# Editing a nanobody against a Fictibacillus DUF4176 protein

The target is a DUF4176 domain-containing protein from Fictibacillus. Its binding site combines hydrophobic side chains on strands, loops rich in polar and charged residues, and a lysine on a helix.

Target sequence: MTEKFPLPIGTVVTLEGSDRPVMIYGRMPIAGDEVLFDYIGCSYPTGHSNSNNNIYFQHCKIQSILHKGYISEEEEDLSIKLEVERERLREDEETSEEGV

Starting nanobody (VHH): QVQLVESGGGVVQTGDSLMLSCTVSGHTFSKHSMGWFRQTPRKQREFVAAIQPNGLFTIYGNSVKGRFTVSRDNAKNMVYLRMNSLKPEDTAVYFCAVGKGGIIFGDDERLVEYWGQGTQVTVSS

Co-folded model of the target and the binder:
Amino acid sequence: MTEKFPLPIGTVVTLEGSDRPVMIYGRMPIAGDEVLFDYIGCSYPTGHSNSNNNIYFQHCKIQSILHKGYISEEEEDLSIKLEVERERLREDEETSEEGV
Amino acid sequence: QVQLVESGGGVVQTGDSLMLSCTVSGHTFSKHSMGWFRQTPRKQREFVAAIQPNGLFTIYGNSVKGRFTVSRDNAKNMVYLRMNSLKPEDTAVYFCAVGKGGIIFGDDERLVEYWGQGTQVTVSS
């Protein structure tokens, strides 16, 4: 996948290993107790039904982009913040795993 | 108390089909994602397949996509794995898995809440 994190909400993607497309409706959710994901989405075209049917996935699992979501100036600003925060959290996770 | 009971394992030949079942008791089955992992003696546990509570979204490991199908029957509290075109490389212990809530877990074992005891599948050449 050649596009940089993050993709805007409303983007429809395919995931490696999946038969059904997913529409992104959130970025950087925490799933379960403490697992951080890049995205939360819903099955396309079914859409969101309830919290039991959320699809959490990482950017690297995206196989292709079927439709890129709308990008406003506010989205451009938020994307920069999300990229910085994601990189910060990845650096913290790597430090913790090495046992500082 | 939650119990996961796998069945349907056995010895088959290359090219055969086999269907695994898992019955889940003591649990609100219909609100949880379900799936399958497998393990060989010398490898880490490998993700095989997972399915959403409503059955509409499925995801598969790269090595099995196109050959295996996961499905569920919420009325019977059962999840299934149909394995077609079996290869010797599919030889493993297959584990049923229950996800934390409806979160479809893919290859991330941190999102698995309960594990079955496993059923052996052996594919002879």
């Amino acid at each position: 996948m050649t596009e940089k994190f993050p993709l805007p909400i409303g983007t429809v993607v395919t995931l490696e290993g999946s038969d059904r497309p997913v529409m992104i409706y959130g970025r950087m959710p925490i799933a379960g107790d403490e697992v951080l994901f890049d995205y939360i989405g819903c099955s396309y075209p079914t859409g969101h039904s309830n919290s039991n049917n959320n699809i959490y996935f990482q950017h690297c699992k995206i196989q292709s982009i079927l439709h890129k979501g709308y990008i406003s100036e506010e989205e451009e600003d938020l994307s920069i913040k999300l990229e910085v925060e994601r990189e910060r959290l990845r650096e913290d996770e790597e430090t913790s795993e090495e046992g500082v | 108390q939650v119990q996961l009971v796998e069945s349907g394992g056995g010895v088959v030949q290359t090219g055969d089909s086999l269907m695994l079942s898992c019955t889940v008791s003591g649990h609100t089955f219909s609100k949880h994602s379900m799936g399958w992992f497998r393990q060989t003696p010398r490898k880490q546990r490998e993700f095989v397949a997972a399915i959403q509570p409503n059955g509409l979204f499925t995801i598969y490991g790269n090595s099995v996509k196109g050959r295996f199908t996961v499905s569920r029957d919420n009325a019977k509290n059962m999840v299934y794995l149909r394995m077609n075109s079996l290869k010797p490389e599919d030889t493993a212990v297959y584990f049923c898995a229950v996800g934390k809530g409806g979160i479809i877990f893919g290859d991330d074992e941190r999102l698995v809440e309960y594990w079955g005891q496993g059923t052996q599948v052996t594919v002879s050449s």

None of these binders was made or assayed, so all structures and outcomes are predictions. Residues are numbered sequentially along each chain, without an antibody numbering scheme. Each mutant is built on and compared with the parent sequence, the best design so far. CDR1, CDR2 and CDR3 are the nanobody's variable loops.

## Across the variable loops

What happens with H32Y, S33A and N54T? Binder H32 and S33 in CDR1 make no lasting contact, while N54 in CDR2 rests against target N53 and hydrogen-bonds to it through both backbone and side chain.

The combination is predicted to be neutral, and the parent sequence stays. None of the new residues holds a steady contact, and binder Q52 leaves target I55. The contacts do not explain why these losses are tolerated.

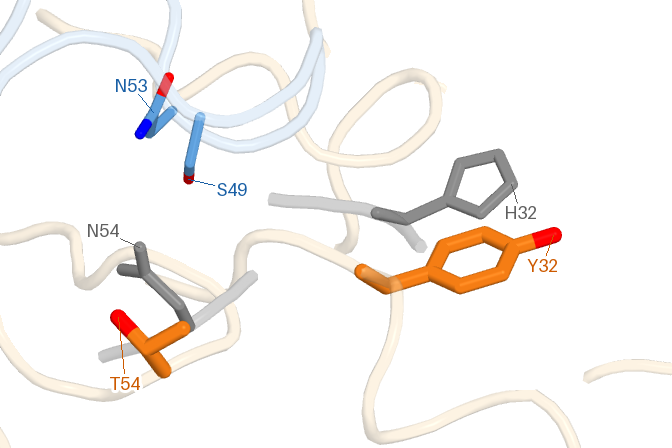
N54T and H32Y are shown with target S49 and N53, with old side chains in gray, new ones in orange and target residues in blue. These views use one predicted model apiece and draw its polar contacts as dashes; the text counts only contacts that most of the models share.

How does the binder fare with L56W and R110K? Its L56 in CDR2 only grazes target R20 and T46, and its R110 in CDR3 lies against target V35.

Predicted affinity increases, and both edits enter the parent sequence. W56 settles against target T46 and S49, while K110 has no stable partner and binder P53 loses target N52. The broad indole ring probably covers surface that leucine could hardly reach, though neither edit is tried alone.

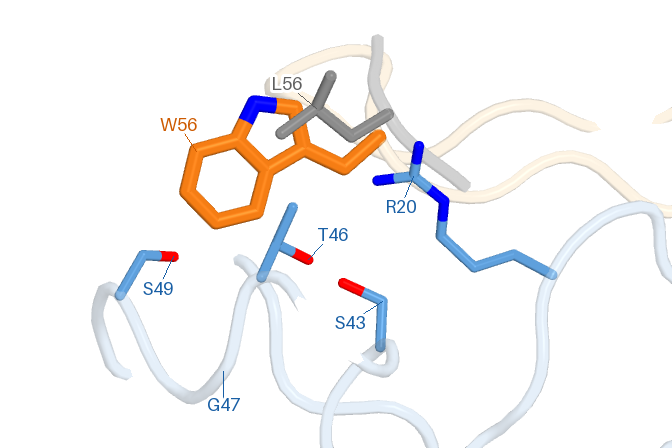
L56W is shown with target R20, S43, T46, G47 and S49.

What do I103K and I104M do in CDR3? Binder I103 sits against target A31 and Y56, and I104 brushes target I55.

This mutant ranks worse and is dropped. K103 touches target F37 and Y56, and M104 has no lasting contact. Elsewhere, binder F57 gains target S43 and binder L111 loses target F37. A charged lysine may suit this hydrophobic patch poorly, but the methionine could share the blame.

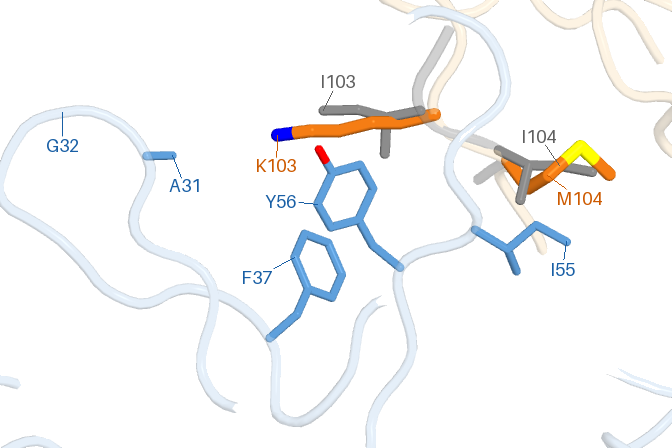
I103K and I104M appear with target A31, G32, F37, I55 and Y56.

What if two isoleucines become serines, through I59S and I103S? Binder I59 in CDR2 covers target G17, while I103 meets target A31 and Y56.

Predicted affinity decreases sharply, and the edits are discarded. The mutant cannot be placed reliably on the target, so its contacts are unknown. Small polar serines plausibly remove too much nonpolar surface at one or both sites.

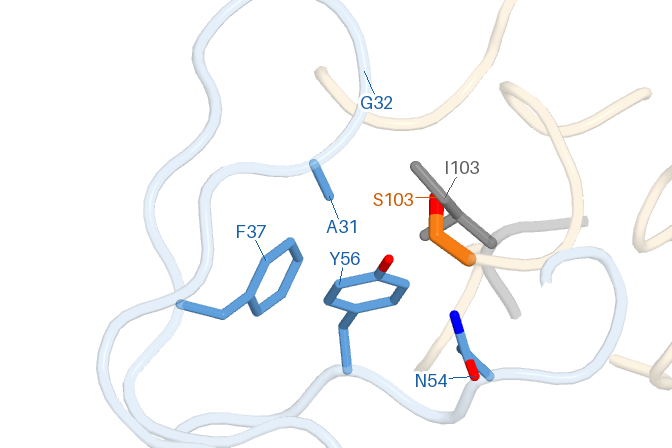
I103S is shown with target A31, G32, F37, N54 and Y56.

## CDR2 and the surface around target N53 and I55

How does CDR2 respond to P53G, N54T and W56G? Binder P53 and N54 lean on target N53, with N54 also hydrogen-bonding to target S49 and N53. Binder W56 covers target T46 and S49.

The mutant underperforms in silico and is set aside. T54 forms a hydrogen bond to target N53, but G53 has no steady partner and G56 only skims target R20. Losing the ring and loosening the loop with two glycines may both contribute.

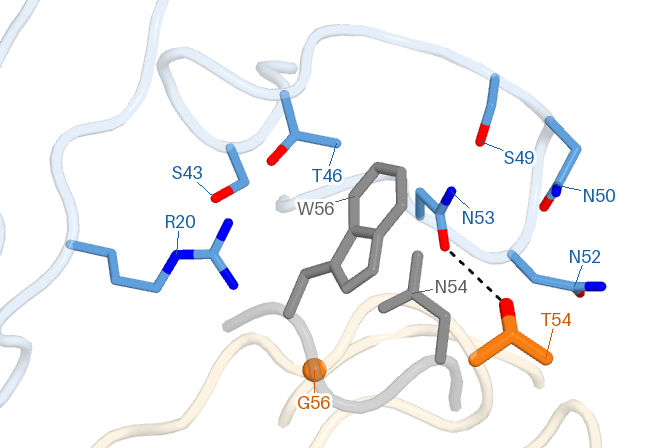
N54T and W56G appear with target R20, T46, S49 and N53, among others.

What follows from N54Y and I104V? Binder N54 hydrogen-bonds to target S49 and N53, whereas I104 makes only glancing contact with target I55.

The pair is predicted to be strongly deleterious and is not kept. No dependable binding geometry emerges. Tyrosine may be too bulky beside this target loop, although an effect of the valine cannot be excluded.

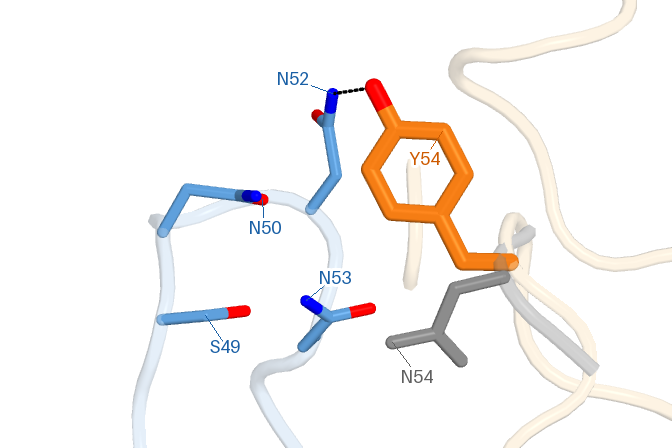
N54Y is shown with target S49, N50, N52 and N53.

Do F57Y and I59M change the ranking? Binder F57 nestles among target S18, R20, V22 and I55, and I59 lies over target G17.

The mutant ranks about the same, so the parent sequence stands. Y57 keeps the same neighbors, and M59 lightly touches target E16, G17 and S18. The site seems to accept an added hydroxyl when the aromatic ring remains.

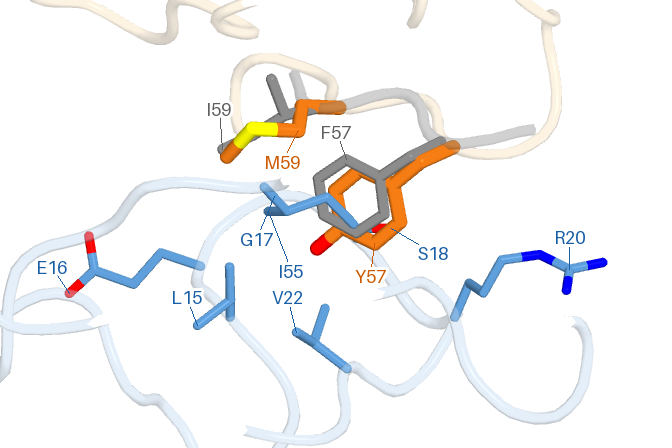
F57Y and I59M appear with target L15 to S18, R20, V22 and I55.

What about K31R, F57Q and E109Q together? Binder K31 in CDR1 touches target N52, F57 contacts target S18, R20, V22 and I55, and E109 in CDR3 has no regular partner.

Predicted affinity decreases, and none of the edits is retained. R31 still meets target N52, and Q109 stays free. Q57 hydrogen-bonds to target S18 and the backbone of target R20 but no longer reaches target V22. The new polar bonds may not repay the lost aromatic packing, though the accompanying edits leave this uncertain.

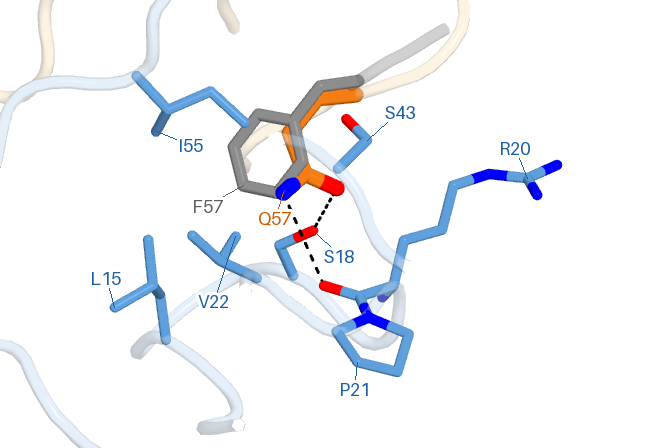
F57Q is shown with target residues including S18, R20, V22 and I55.

## CDR3 and the neighboring CDR2 contacts

What does I103F do on its own? The binder's isoleucine rests against target A31 and Y56.

This mutant ranks worse, so isoleucine stays. F103 keeps target Y56 and exchanges target A31 for F37. Hydrophobicity alone is apparently not enough here, and the compact, branched isoleucine may fit better than a flat ring.

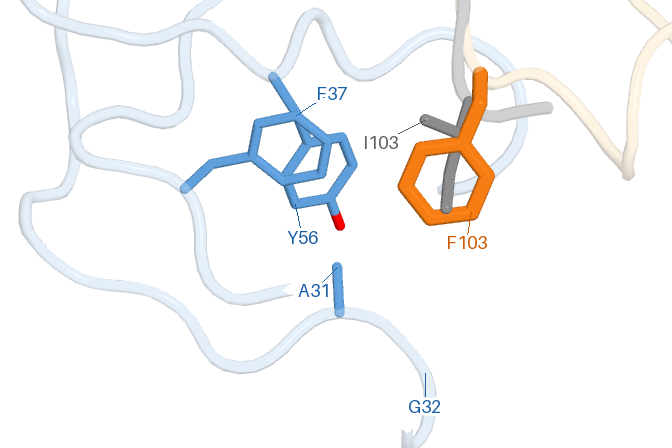
I103F appears with target A31, G32, F37 and Y56.

Where do Q52Y, G102S and D107L lead? Binder Q52 hydrogen-bonds to the backbone of target N53, G102 grazes target N52 and N54, and D107 forms a salt bridge with target K61.

The mutant underperforms badly in silico and is rejected. It has no trustworthy placement on the target. Leucine cannot form the salt bridge, and the larger residues at 52 and 102 may crowd the target loop, but these effects cannot be separated.

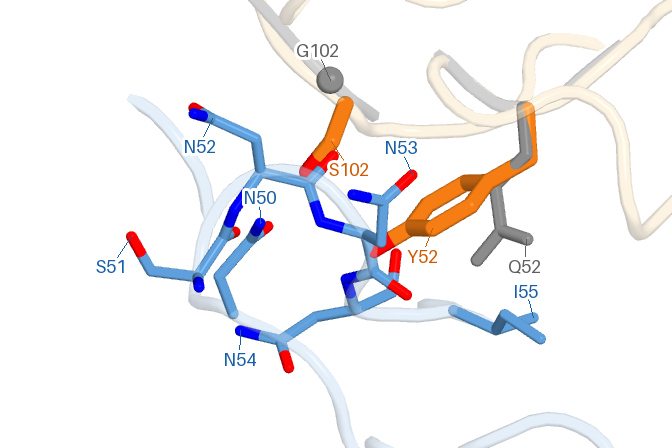
Q52Y and G102S, laid onto the earlier design's pose, are shown with target N50 through I55.

Does E109L make a difference? This CDR3 glutamate has no persistent contact with the target.

The edit is predicted to be neutral and is not carried forward. L109 finds no steady partner either, which probably explains why trading a charge for a hydrophobic side chain matters so little.

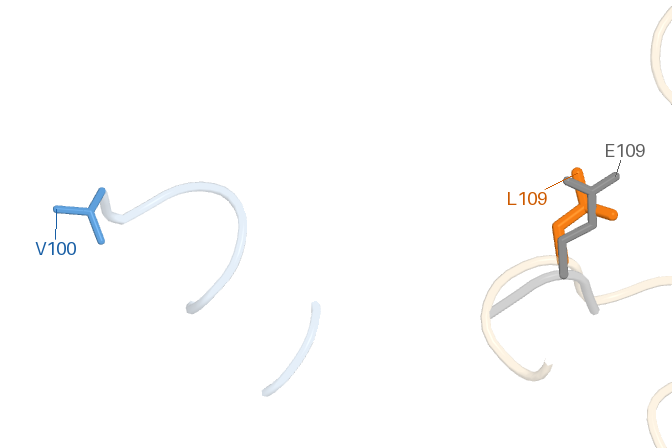
E109L is shown with target V100.

What is the effect of N54V alone? The binder's asparagine lies against target N53, bonds to it through its own backbone, and also hydrogen-bonds to target S49.

Predicted affinity decreases steeply, no reliable complex is obtained, and the edit is dropped. Valine is shaped much like threonine, which was tolerated alongside H32Y and S33A, but lacks its hydroxyl. This suggests that the position needs polarity beside the target's serine and asparagine.

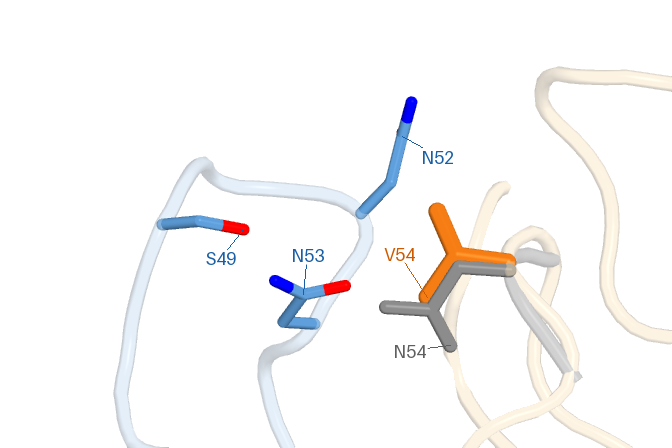
N54V appears with target S49, N52 and N53.

How do N54Q and I103L fare? Binder N54 bonds with target S49 and N53, and I103 contacts target A31 and Y56.

The mutant ranks far worse and is discarded, with its position on the target unresolved. Both edits preserve chemical class, so geometry is the likely problem: glutamine is a carbon longer than asparagine, and leucine branches farther from the backbone than isoleucine. Either could be responsible.

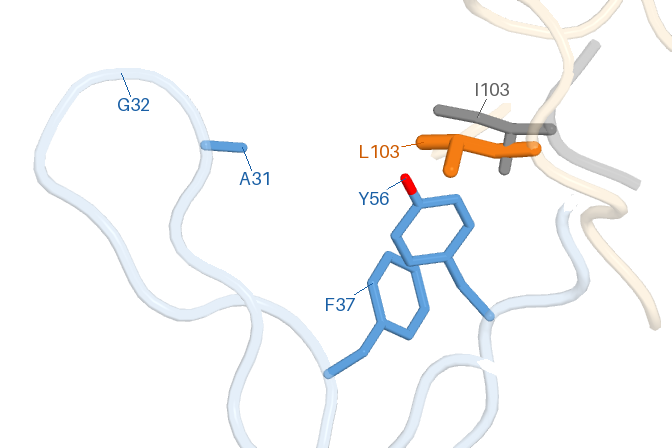
I103L is shown with target A31, G32, F37 and Y56.

## CDR1 and the contacts with target R20 and K61

What comes of K31V in CDR1? The binder's lysine lies against target N52.

The edit is predicted to be beneficial and joins the parent sequence. V31 keeps the same partner. Meanwhile binder W56 gains target R20, binder I59 gains target S18, and binder I103 moves from target A31 to F37. A short, uncharged side chain may make the contact at less cost than a flexible lysine, though the contacts alone do not settle the reason.

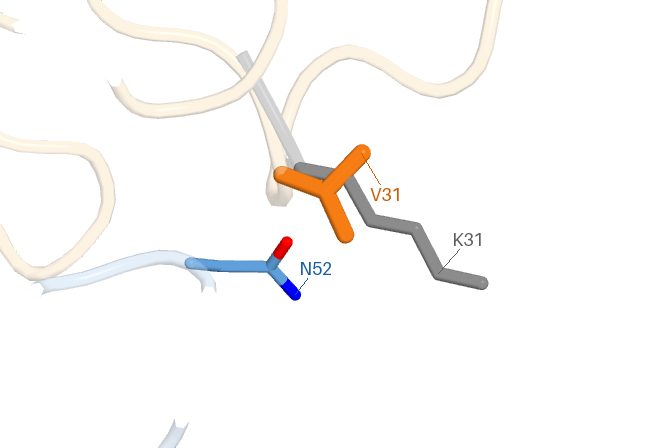
K31V appears beside target N52.

What happens with W56F, D107E and L111Y? Binder W56 now covers target R20, S43 and T46, with a backbone hydrogen bond to R20. Binder D107 pairs with target K61, and L111 touches target F37.

The mutant underperforms in silico, leaving the parent sequence unchanged. E107 and Y111 keep their partners, and F56 keeps the backbone bond but lies against only target T46. The smaller ring is a plausible cause, although it is not tried separately.

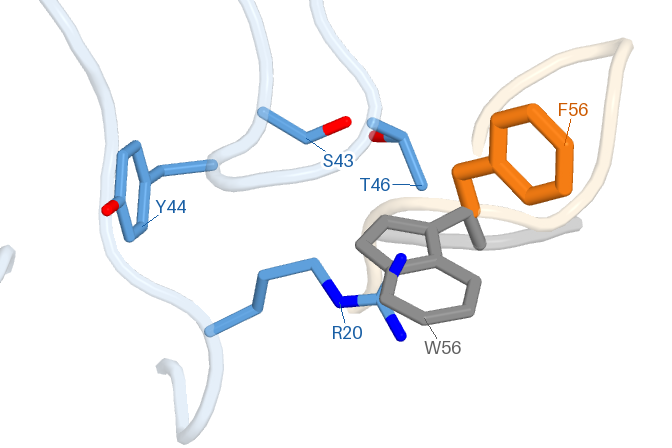
W56F is shown with target R20, S43, Y44 and T46.

What do the acidic edits N54D, T58D and G106E do? Binder N54 and T58 use their backbones to hydrogen-bond to target N53 and S18, respectively, while G106 in CDR3 has no stable contact.

Predicted affinity increases, and all three edits are kept. D54 and D58 preserve the backbone bonds, D58 adds a salt bridge to target R20, and E106 forms one with target K61. Binder Q52 gains a bond to the backbone of target N54, while binder I103 and L111 lose target F37. Complementary charge probably helps, but no single edit can take the credit.

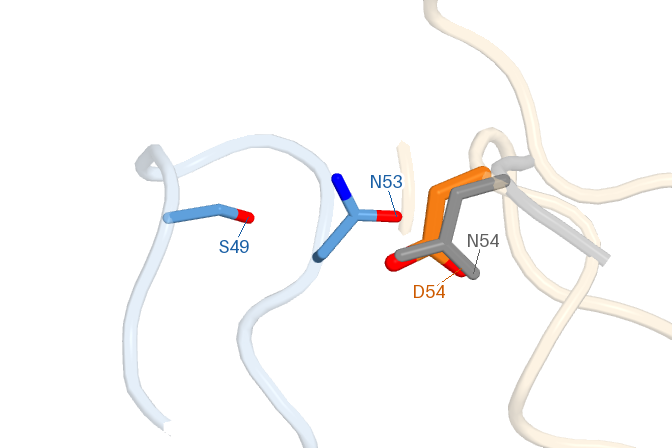
N54D appears with target S49 and N53.

## The whole interface

The best design carries K31V, N54D, L56W, T58D, G106E and R110K. It ranks far better than the start, and its interface is predicted with confidence.

Final sequence: QVQLVESGGGVVQTGDSLMLSCTVSGHTFSVHSMGWFRQTPRKQREFVAAIQPDGWFDIYGNSVKGRFTVSRDNAKNMVYLRMNSLKPEDTAVYFCAVGKGGIIFEDDEKLVEYWGQGTQVTVSS

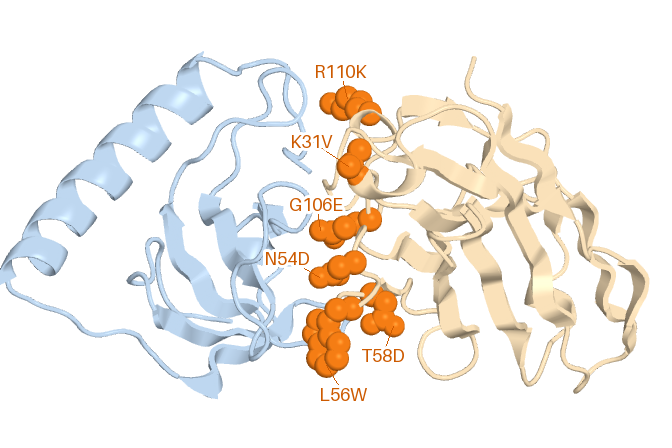
The final complex shows the target in pale blue and the binder in pale orange, with side chains that differ from the start as orange spheres.

The predictions favor a binder whose CDR2 carries most of the interface. That means a large aromatic at 56 over target R20 and T46, and phenylalanine or tyrosine at 57 against target V22 and I55. Beside target N53, they favor keeping Q52 and a short polar residue at 54. Binder I59 and the framework residues Y60 and K65 hold the target loop from G17 to D19.

Outside CDR2, compact branched side chains do best at 31, where valine meets target N52, and at 103, where isoleucine meets target A31 and Y56. The best design also pairs opposite charges: binder D58 with target R20, binder E106 with target K61, and binder K100 with target D33.

The clearest edits to avoid are N54V and I103F, each predicted to be deleterious alone. With less certainty, the combined mutants argue against long or bulky residues at 54, smaller residues at 56, losing the ring at 57, and other replacements for I103.